Fitting a minibinder to the strand edge of a methyltransferase

An exposed strand edge poses a mixed chemical problem: its backbone offers hydrogen bonds, while the side chains around it need partners of suitable shape and polarity. At this site, on a class I SAM-dependent methyltransferase from Chloroflexota, hydrophobic patches lay among arginines and loops. Nothing was assayed, so every structure and every effect on binding here is a model's prediction.

Target sequence: MVHALSEARRALRPGGRLIDLRPTMRNRRVELDLAGATLFLGEIDSSCTFSDHVAANASLDAALAAGDIRLEHKTAFAYVTDLDSLADLREFEAGFRRSVMPESIYEQIRLLTADETEDFLIRVRREIMIARYRRMPDTVLTESQ

Starting binder: NEEEEIEEKDYEASNKDDMKKILKKFLGDKYGEFIDKILEVFGFDDDDDDDDDDITISFYNDDDDFYIIIIQDTKNN

A model of the two together, with the target as the first chain:
């Protein structure tokens, strides 16, 4: 993350744009849609990934403070993954490298969906940040352009 | 290192449609709203910025964490 961001900043010429898009440091939230209601079941613990995001944020903050870049736009939005079954949620979890799915989430879904006559939907909600920066002109050189 | 990262240095785009194709390749069809938000924030103003700018996309996704870093070099250097 920090390495890719540093390479991008090094390649960026004055007047160029940089987009930084990544999850925020908020854990993913797991919800169950059942019988017209939405139930919050818990969070996926992704705190093991936060040091990468802290380092990336510190790198951008340093560039902002130095006047190398200017923030033009920043927003956040929710990204939702829909899963139709516990098996799909297990497959989703199997992709984790460092995050932890609380077993209590599975236990709650099993209990709440024990009556198989009810359709349900598992939702994993993630907050995503997107920011646009502008590379500022070098202030030392005023040569003809 | 290519194990969890996608090679992105050869992904060049000069317009909205090219960028959308590249993003769709890495994010898949189910991320259509996501791609539209990226394009909106990037600031392709309805073909006003169809200049021949080099756009580089750095992409990483391991289903646990991800990032997308996009740069657009200007032609002033």
């Amino acid at each position: 993350m920090v390495h890719a961001l540093s390479e991008a900043r090094r390649a960026l010429r004055p007047g160029g744009r940089l987009i930084d898009l990544r999850p925020t440091m908020r854990n993913r939230r797991v919800e169950l849609d059942l019988a017209g209601a939405t139930l919050f079941l818990g969070e996926i613990d992704s705190s093991c990934t936060f040091s990468d995001h802290v380092a990336a944020n510190a790198s951008l903050d340093a560039a902002l403070a130095a006047g190398d870049i200017r923030l033009e736009h920043k927003t956040a939005f929710a990204y939702v993954t829909d899963l139709d079954s516990l098996a799909d949620l297990r497959e989703f979890e199997a992709g984790f490298r460092r995050s932890v799915m609380p077993e209590s989430i599975y236990e709650q879904i099993r209990l709440l969906t024990a009556d198989e006559t009810e359709d349900f939907l598992i939702r994993v909600r993630r907050e995503i940040m997107i920011a646009r920066y502008r590379r500022m002109p070098d202030t030392v050189l005023t040569e003809s352009q | 290192n290519e194990e969890e990262e996608i090679e992105e240095k050869d992904y060049e785009a000069s317009n909205k449609d090219d960028m959308k194709k590249i993003l769709k390749k890495f994010l898949g069809d189910k991320y259509g709203e996501f791609i539209d938000k990226i394009l909106e924030v990037f600031g392709f103003d309805d073909d006003d910025d169809d200049d021949d700018d080099d756009i580089t996309i750095s992409f990483y996704n391991d289903d646990d964490d991800f990032y997308i870093i996009i740069i657009q070099d200007t032609k002033n250097n």

The 77-residue binder paired its third strand with the target's R17, I19 and L21. Its second helix covered a neighboring hydrophobic surface, and an acidic loop reached toward target R28 and residues 95 to 99. Each candidate was built on the working design, the best so far, and compared with it.

The first candidate combined I38T and I70L. Binder I38 packed against target L21, and I70 paired backbones with target I19. Computed binding went down, and no reliable pose emerged. Threonine may have been too polar for that surface, though leucine's weaker preference for strands could also have mattered.

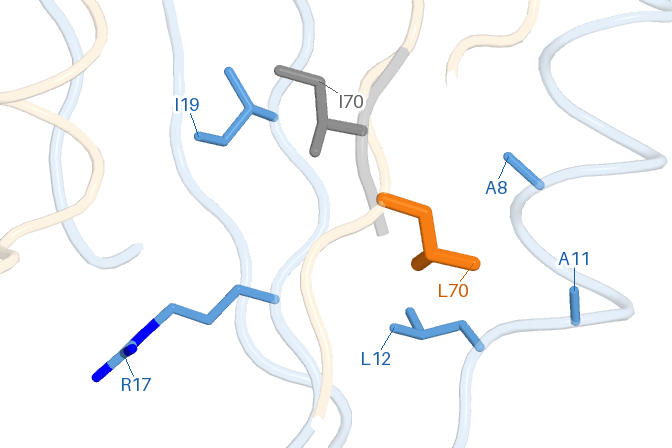
I70L near target A8, A11, L12, R17 and I19, with the old side chain gray, the new one orange and target residues blue. In every panel, a dashed line is a polar contact in that particular model; only those that persist from model to model count as bonds in the text.

Y31W enlarged a binder loop residue that only grazed target Y79. This candidate was expected to be a weaker binder. Its placement was uncertain, so crowding by the larger ring is only a guess.

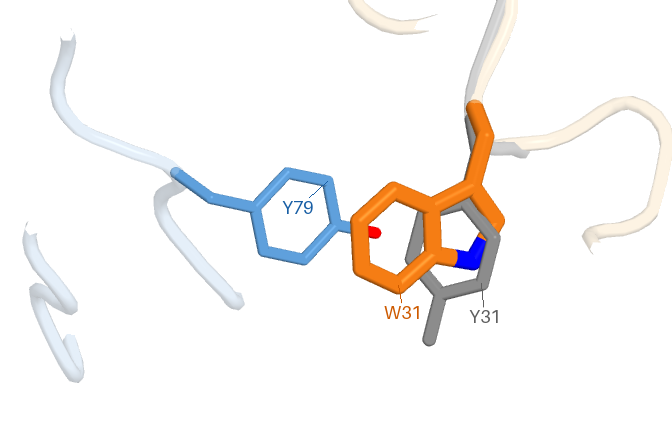
Y31W beside target Y79.

Next came D62G and Y67E. Binder D62 rested against target R97, and Y67 against target M1 and A4. Computed binding went down. In a shifted pose, the glycine hardly reached R97, while the glutamate formed a salt bridge with target R22 but lay near target D20. Repulsion and lost packing may have outweighed the new ion pair.

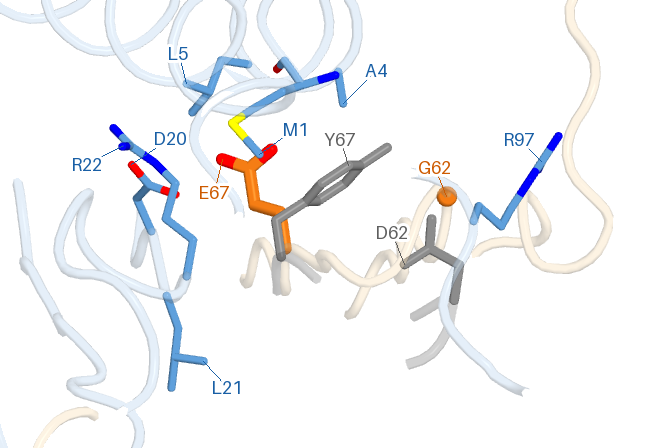
Y67E and D62G with target M1, A4, D20, R22 and R97.

Y60D replaced a tyrosine in the binder's second strand that brushed target R97. Computed binding fell sharply, leaving no trustworthy pose. So light a contact does not explain the loss; perhaps the ring supported the binder's own fold.

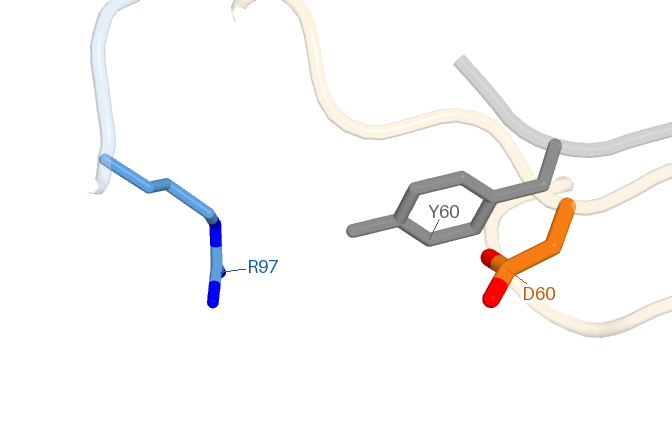
Y60D near target R97.

V41R was tried with I69V. Binder V41 packed on target H73 and I130, with a backbone hydrogen bond to R132, while I69 met target A4 and L5. The pair was expected to bind more weakly and could not be placed reliably. Arginine beside R132 might have been unfavorable, as might the smaller valine.

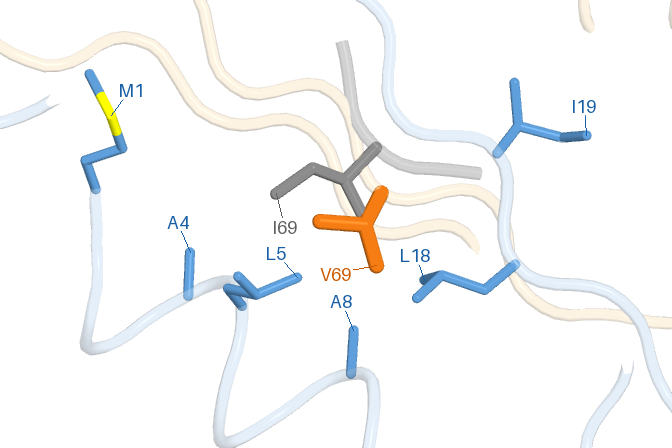
I69V among target M1, A4, L5 and A8.

N76W altered a residue near the binder's C-terminus that had no lasting target contact. Computed binding went down. No dependable pose resulted, and the contacts offered no explanation.

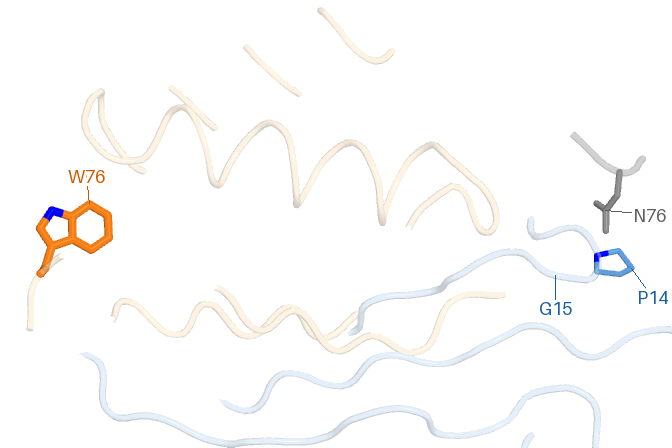
N76W laid onto the earlier pose, near target P14 and G15.

Another candidate paired Y31F with D63P. Binder Y31 skimmed target Y79, while D63 touched target G95 and made a backbone hydrogen bond to R28. It was expected to be a weaker binder. Phenylalanine packed on Y79 and proline on target G95 and F96, but the hydrogen bond disappeared, as did binder D64's salt bridge to R28. Proline may have distorted the loop, although its effect was not isolated.

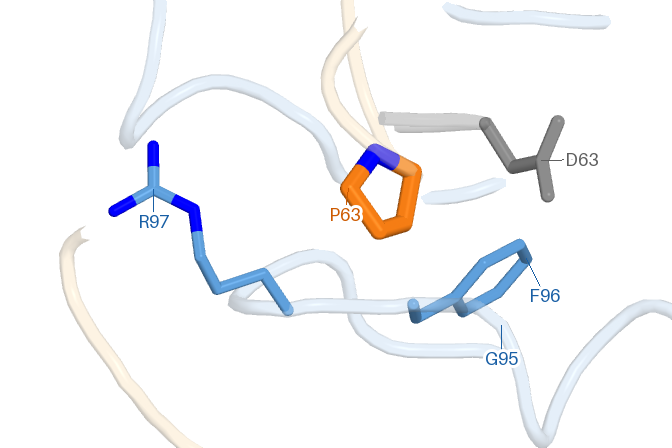
D63P against target G95, F96 and R97.

I38F was then combined with I69V, changing the isoleucines that met target L21 and the A4/L5 pair, respectively. Computed binding dropped steeply, with no credible pose. The ring may have been too bulky, but I69V had also featured in an earlier loss and was never tested alone.

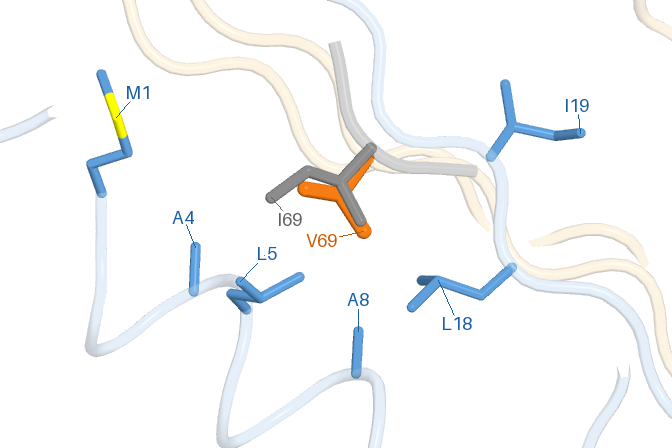
I69V near target A4, L5, L18 and I19.

Y60H and D64F came together. Binder Y60 lightly touched target R97, whereas D64 formed a salt bridge with target R28 and hydrogen bonds to the backbone of R97, R98 and S99. The result was expected to be a much weaker binder, and its position was unresolved. Phenylalanine cannot reproduce that carboxylate network, but replacing Y60 alone had already been costly, so either change could account for this.

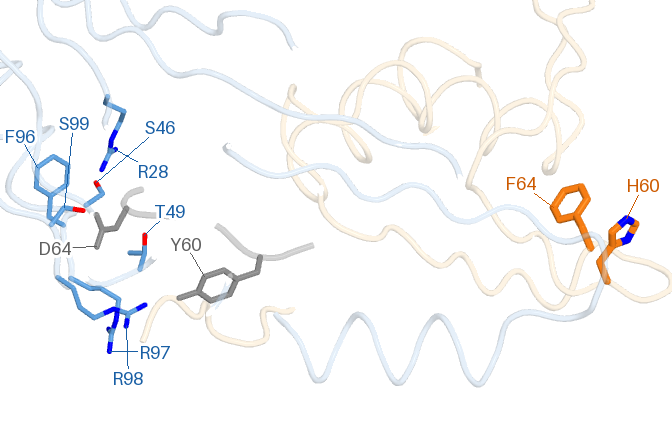
D64F and Y60H laid onto the earlier pose, with target R28 and F96 through S99.

K37P and I71V changed a binder helix residue lying on target F77 and a strand residue touching target A8, A11, L12 and L18. Computed binding went up, and both changes entered the working design. Proline kept the F77 contact, while valine touched only A8 and L12. Proline's nonpolar ring may have suited F77, or the shorter valine may have let the strand settle; neither can be credited separately.

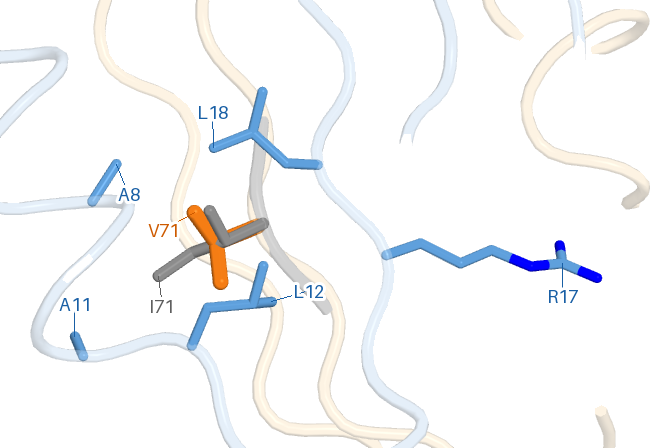
I71V facing target A8, A11, L12 and L18.

The following candidate carried Y67G and V71I. Binder Y67 now lay against target M1, A4 and R22, and V71 against A8 and L12. Computed binding fell a long way, and no convincing pose remained. Since the starting design had accommodated isoleucine, glycine was the likelier cause, removing a ring and loosening the strand.

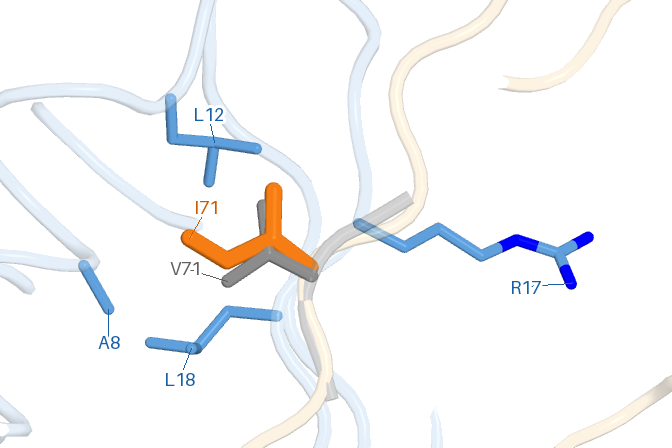
V71I beside target A8, L12, R17 and L18.

D65S replaced a binder aspartate that hydrogen-bonded to target H53 but sat close to target D52. This was expected to be a stronger binder and became the working design, keeping K37P and I71V. Serine made only glancing contact with target P23 and R126. Relief of charge repulsion plausibly outweighed the lost hydrogen bond.

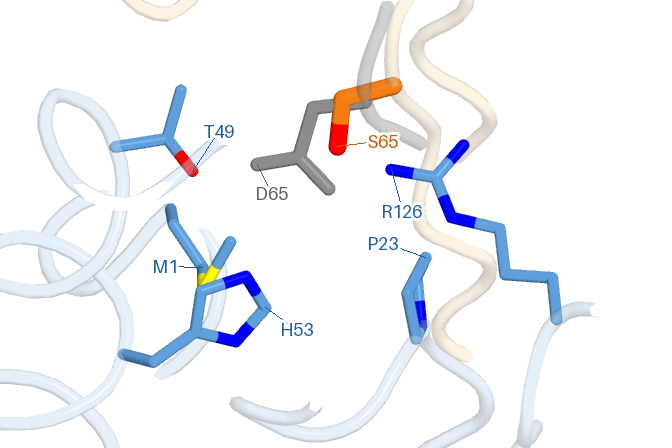
D65S with target P23, T49, H53 and R126.

I6D changed a binder loop residue that just reached target A4. Computed binding went down heavily. The aspartate found no consistent partner, and binder G43 lost its backbone hydrogen bond to target R17, though some packing was gained elsewhere. These shifts hardly explain so large a loss; the isoleucine may have served the binder's fold.

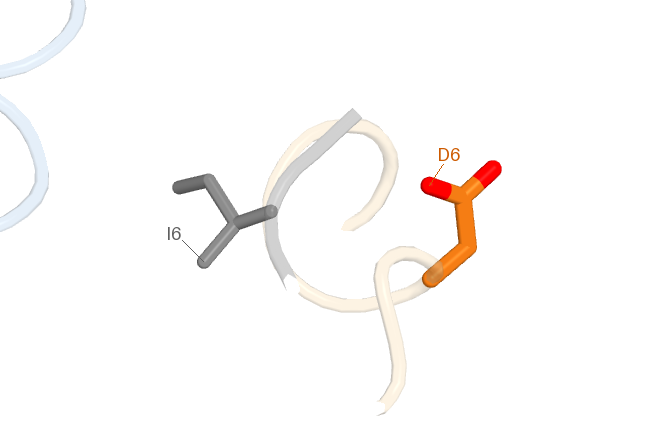
I6D, with the old binder laid onto the new pose and no target residue close enough to draw.

F44L was paired with D64L. Binder F44 grazed target R17, and D64 still held target R28 and the R97 to S99 loop. The candidate was expected to be a far weaker binder. The pose moved, L44 had no stable contact, and L64 lay against target M1, D52 and H53 instead. Losing the aspartate's network was the probable cause, consistent with D64F, although both replacements had companions.

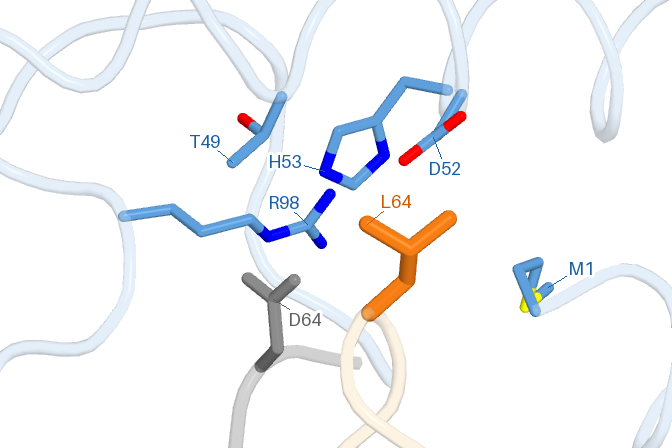
D64L near target M1, D52 and H53, with the old binder laid onto the new pose.

I6L and F34M changed the binder's light contact with target A4 and its ring packed against target F77 and Y79. Computed binding declined sharply. Leucine made no steady contact, and methionine met target Y79 and I128 but left F77. Lost aromatic packing may have mattered, though I6D had shown that position 6 was itself sensitive.

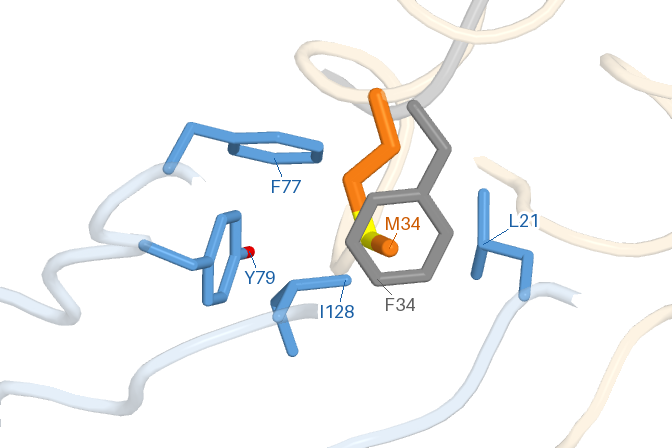
F34M among target L21, F77, Y79 and I128.

D54A and N77S altered two polar contacts: binder D54 formed a salt bridge with target R13, and binder N77 hydrogen-bonded to the backbone of target G15. A much weaker binder was expected, with no reliable placement. Alanine cannot keep the salt bridge, and serine may have been too short to reach G15.

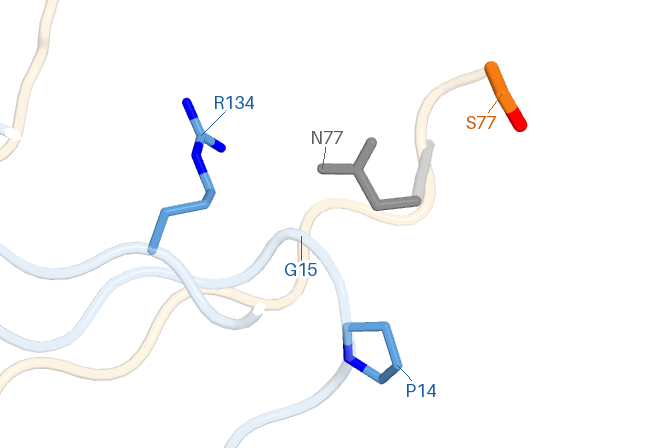
N77S laid onto the earlier pose, near target P14, G15 and R134.

E4D was combined with I68L. Binder E4 scarcely touched target R97, while I68 both packed on target L21 and paired with its backbone. Computed binding went up, and both changes were kept. Leucine preserved both interactions, and the aspartate had no regular partner. Nearby, binder E5 gained a salt bridge with target R97, and binder E2 a hydrogen bond to the backbone of target M1. A repositioned N-terminus or a better fit against L21 could explain the gain.

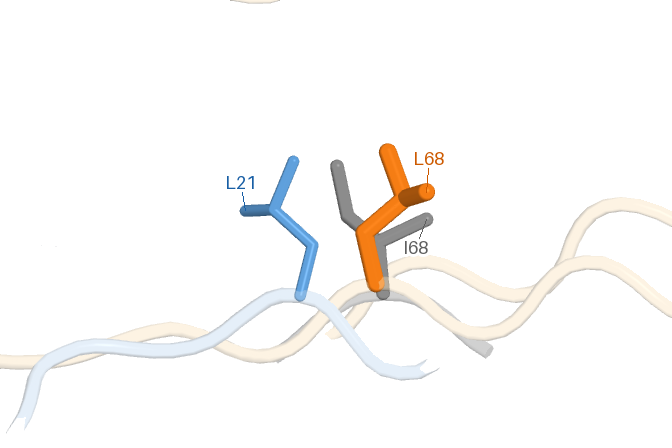
I68L against target L21.

That candidate was the best overall, carrying E4D, K37P, D65S, I68L and I71V. Its interface was confidently modelled, and it was expected to be a much stronger binder than the start.

Final binder: NEEDEIEEKDYEASNKDDMKKILKKFLGDKYGEFIDPILEVFGFDDDDDDDDDDITISFYNDDDSFYLIIVQDTKNN

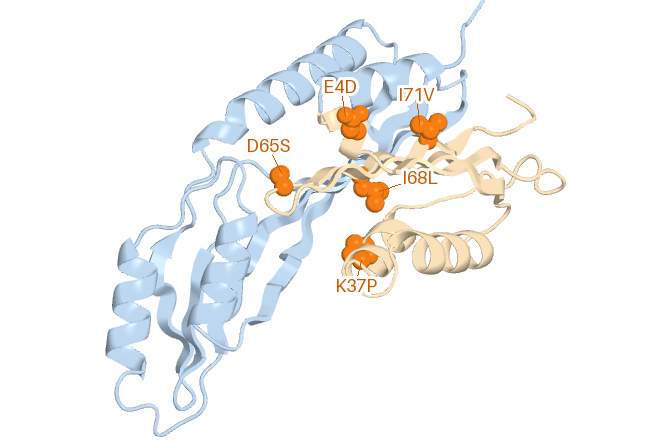
The whole final complex, with the target pale blue, the binder pale orange and side chains that differ from the start as orange spheres.

For this target, the predictions favor a binder strand whose positions 68, 70 and 72 pair with target L21, I19 and R17. Aromatic binder residues F66 and Y67 lead into it, and aliphatic I69 and V71 face the target's A4, L5 and A8. On the binder's helix, they favor a ring at 34 and compact nonpolar residues at 37, 38 and 41, covering target L21, H73, F77, Y79 and I130.

Charge is best placed selectively in these models: carboxylates at binder 64, for target R28 and the R97 to S99 loop, and at binder 54, for target R13, but a small neutral residue at 65, where aspartate approached target D52. The predictions argue against hydrophobic replacements for D64, glycine at 67, and added bulk or charge at 38 and 41, though all that evidence came from paired changes. They also favor retaining binder I6, Y31 and Y60, each costly to replace despite touching the target only lightly.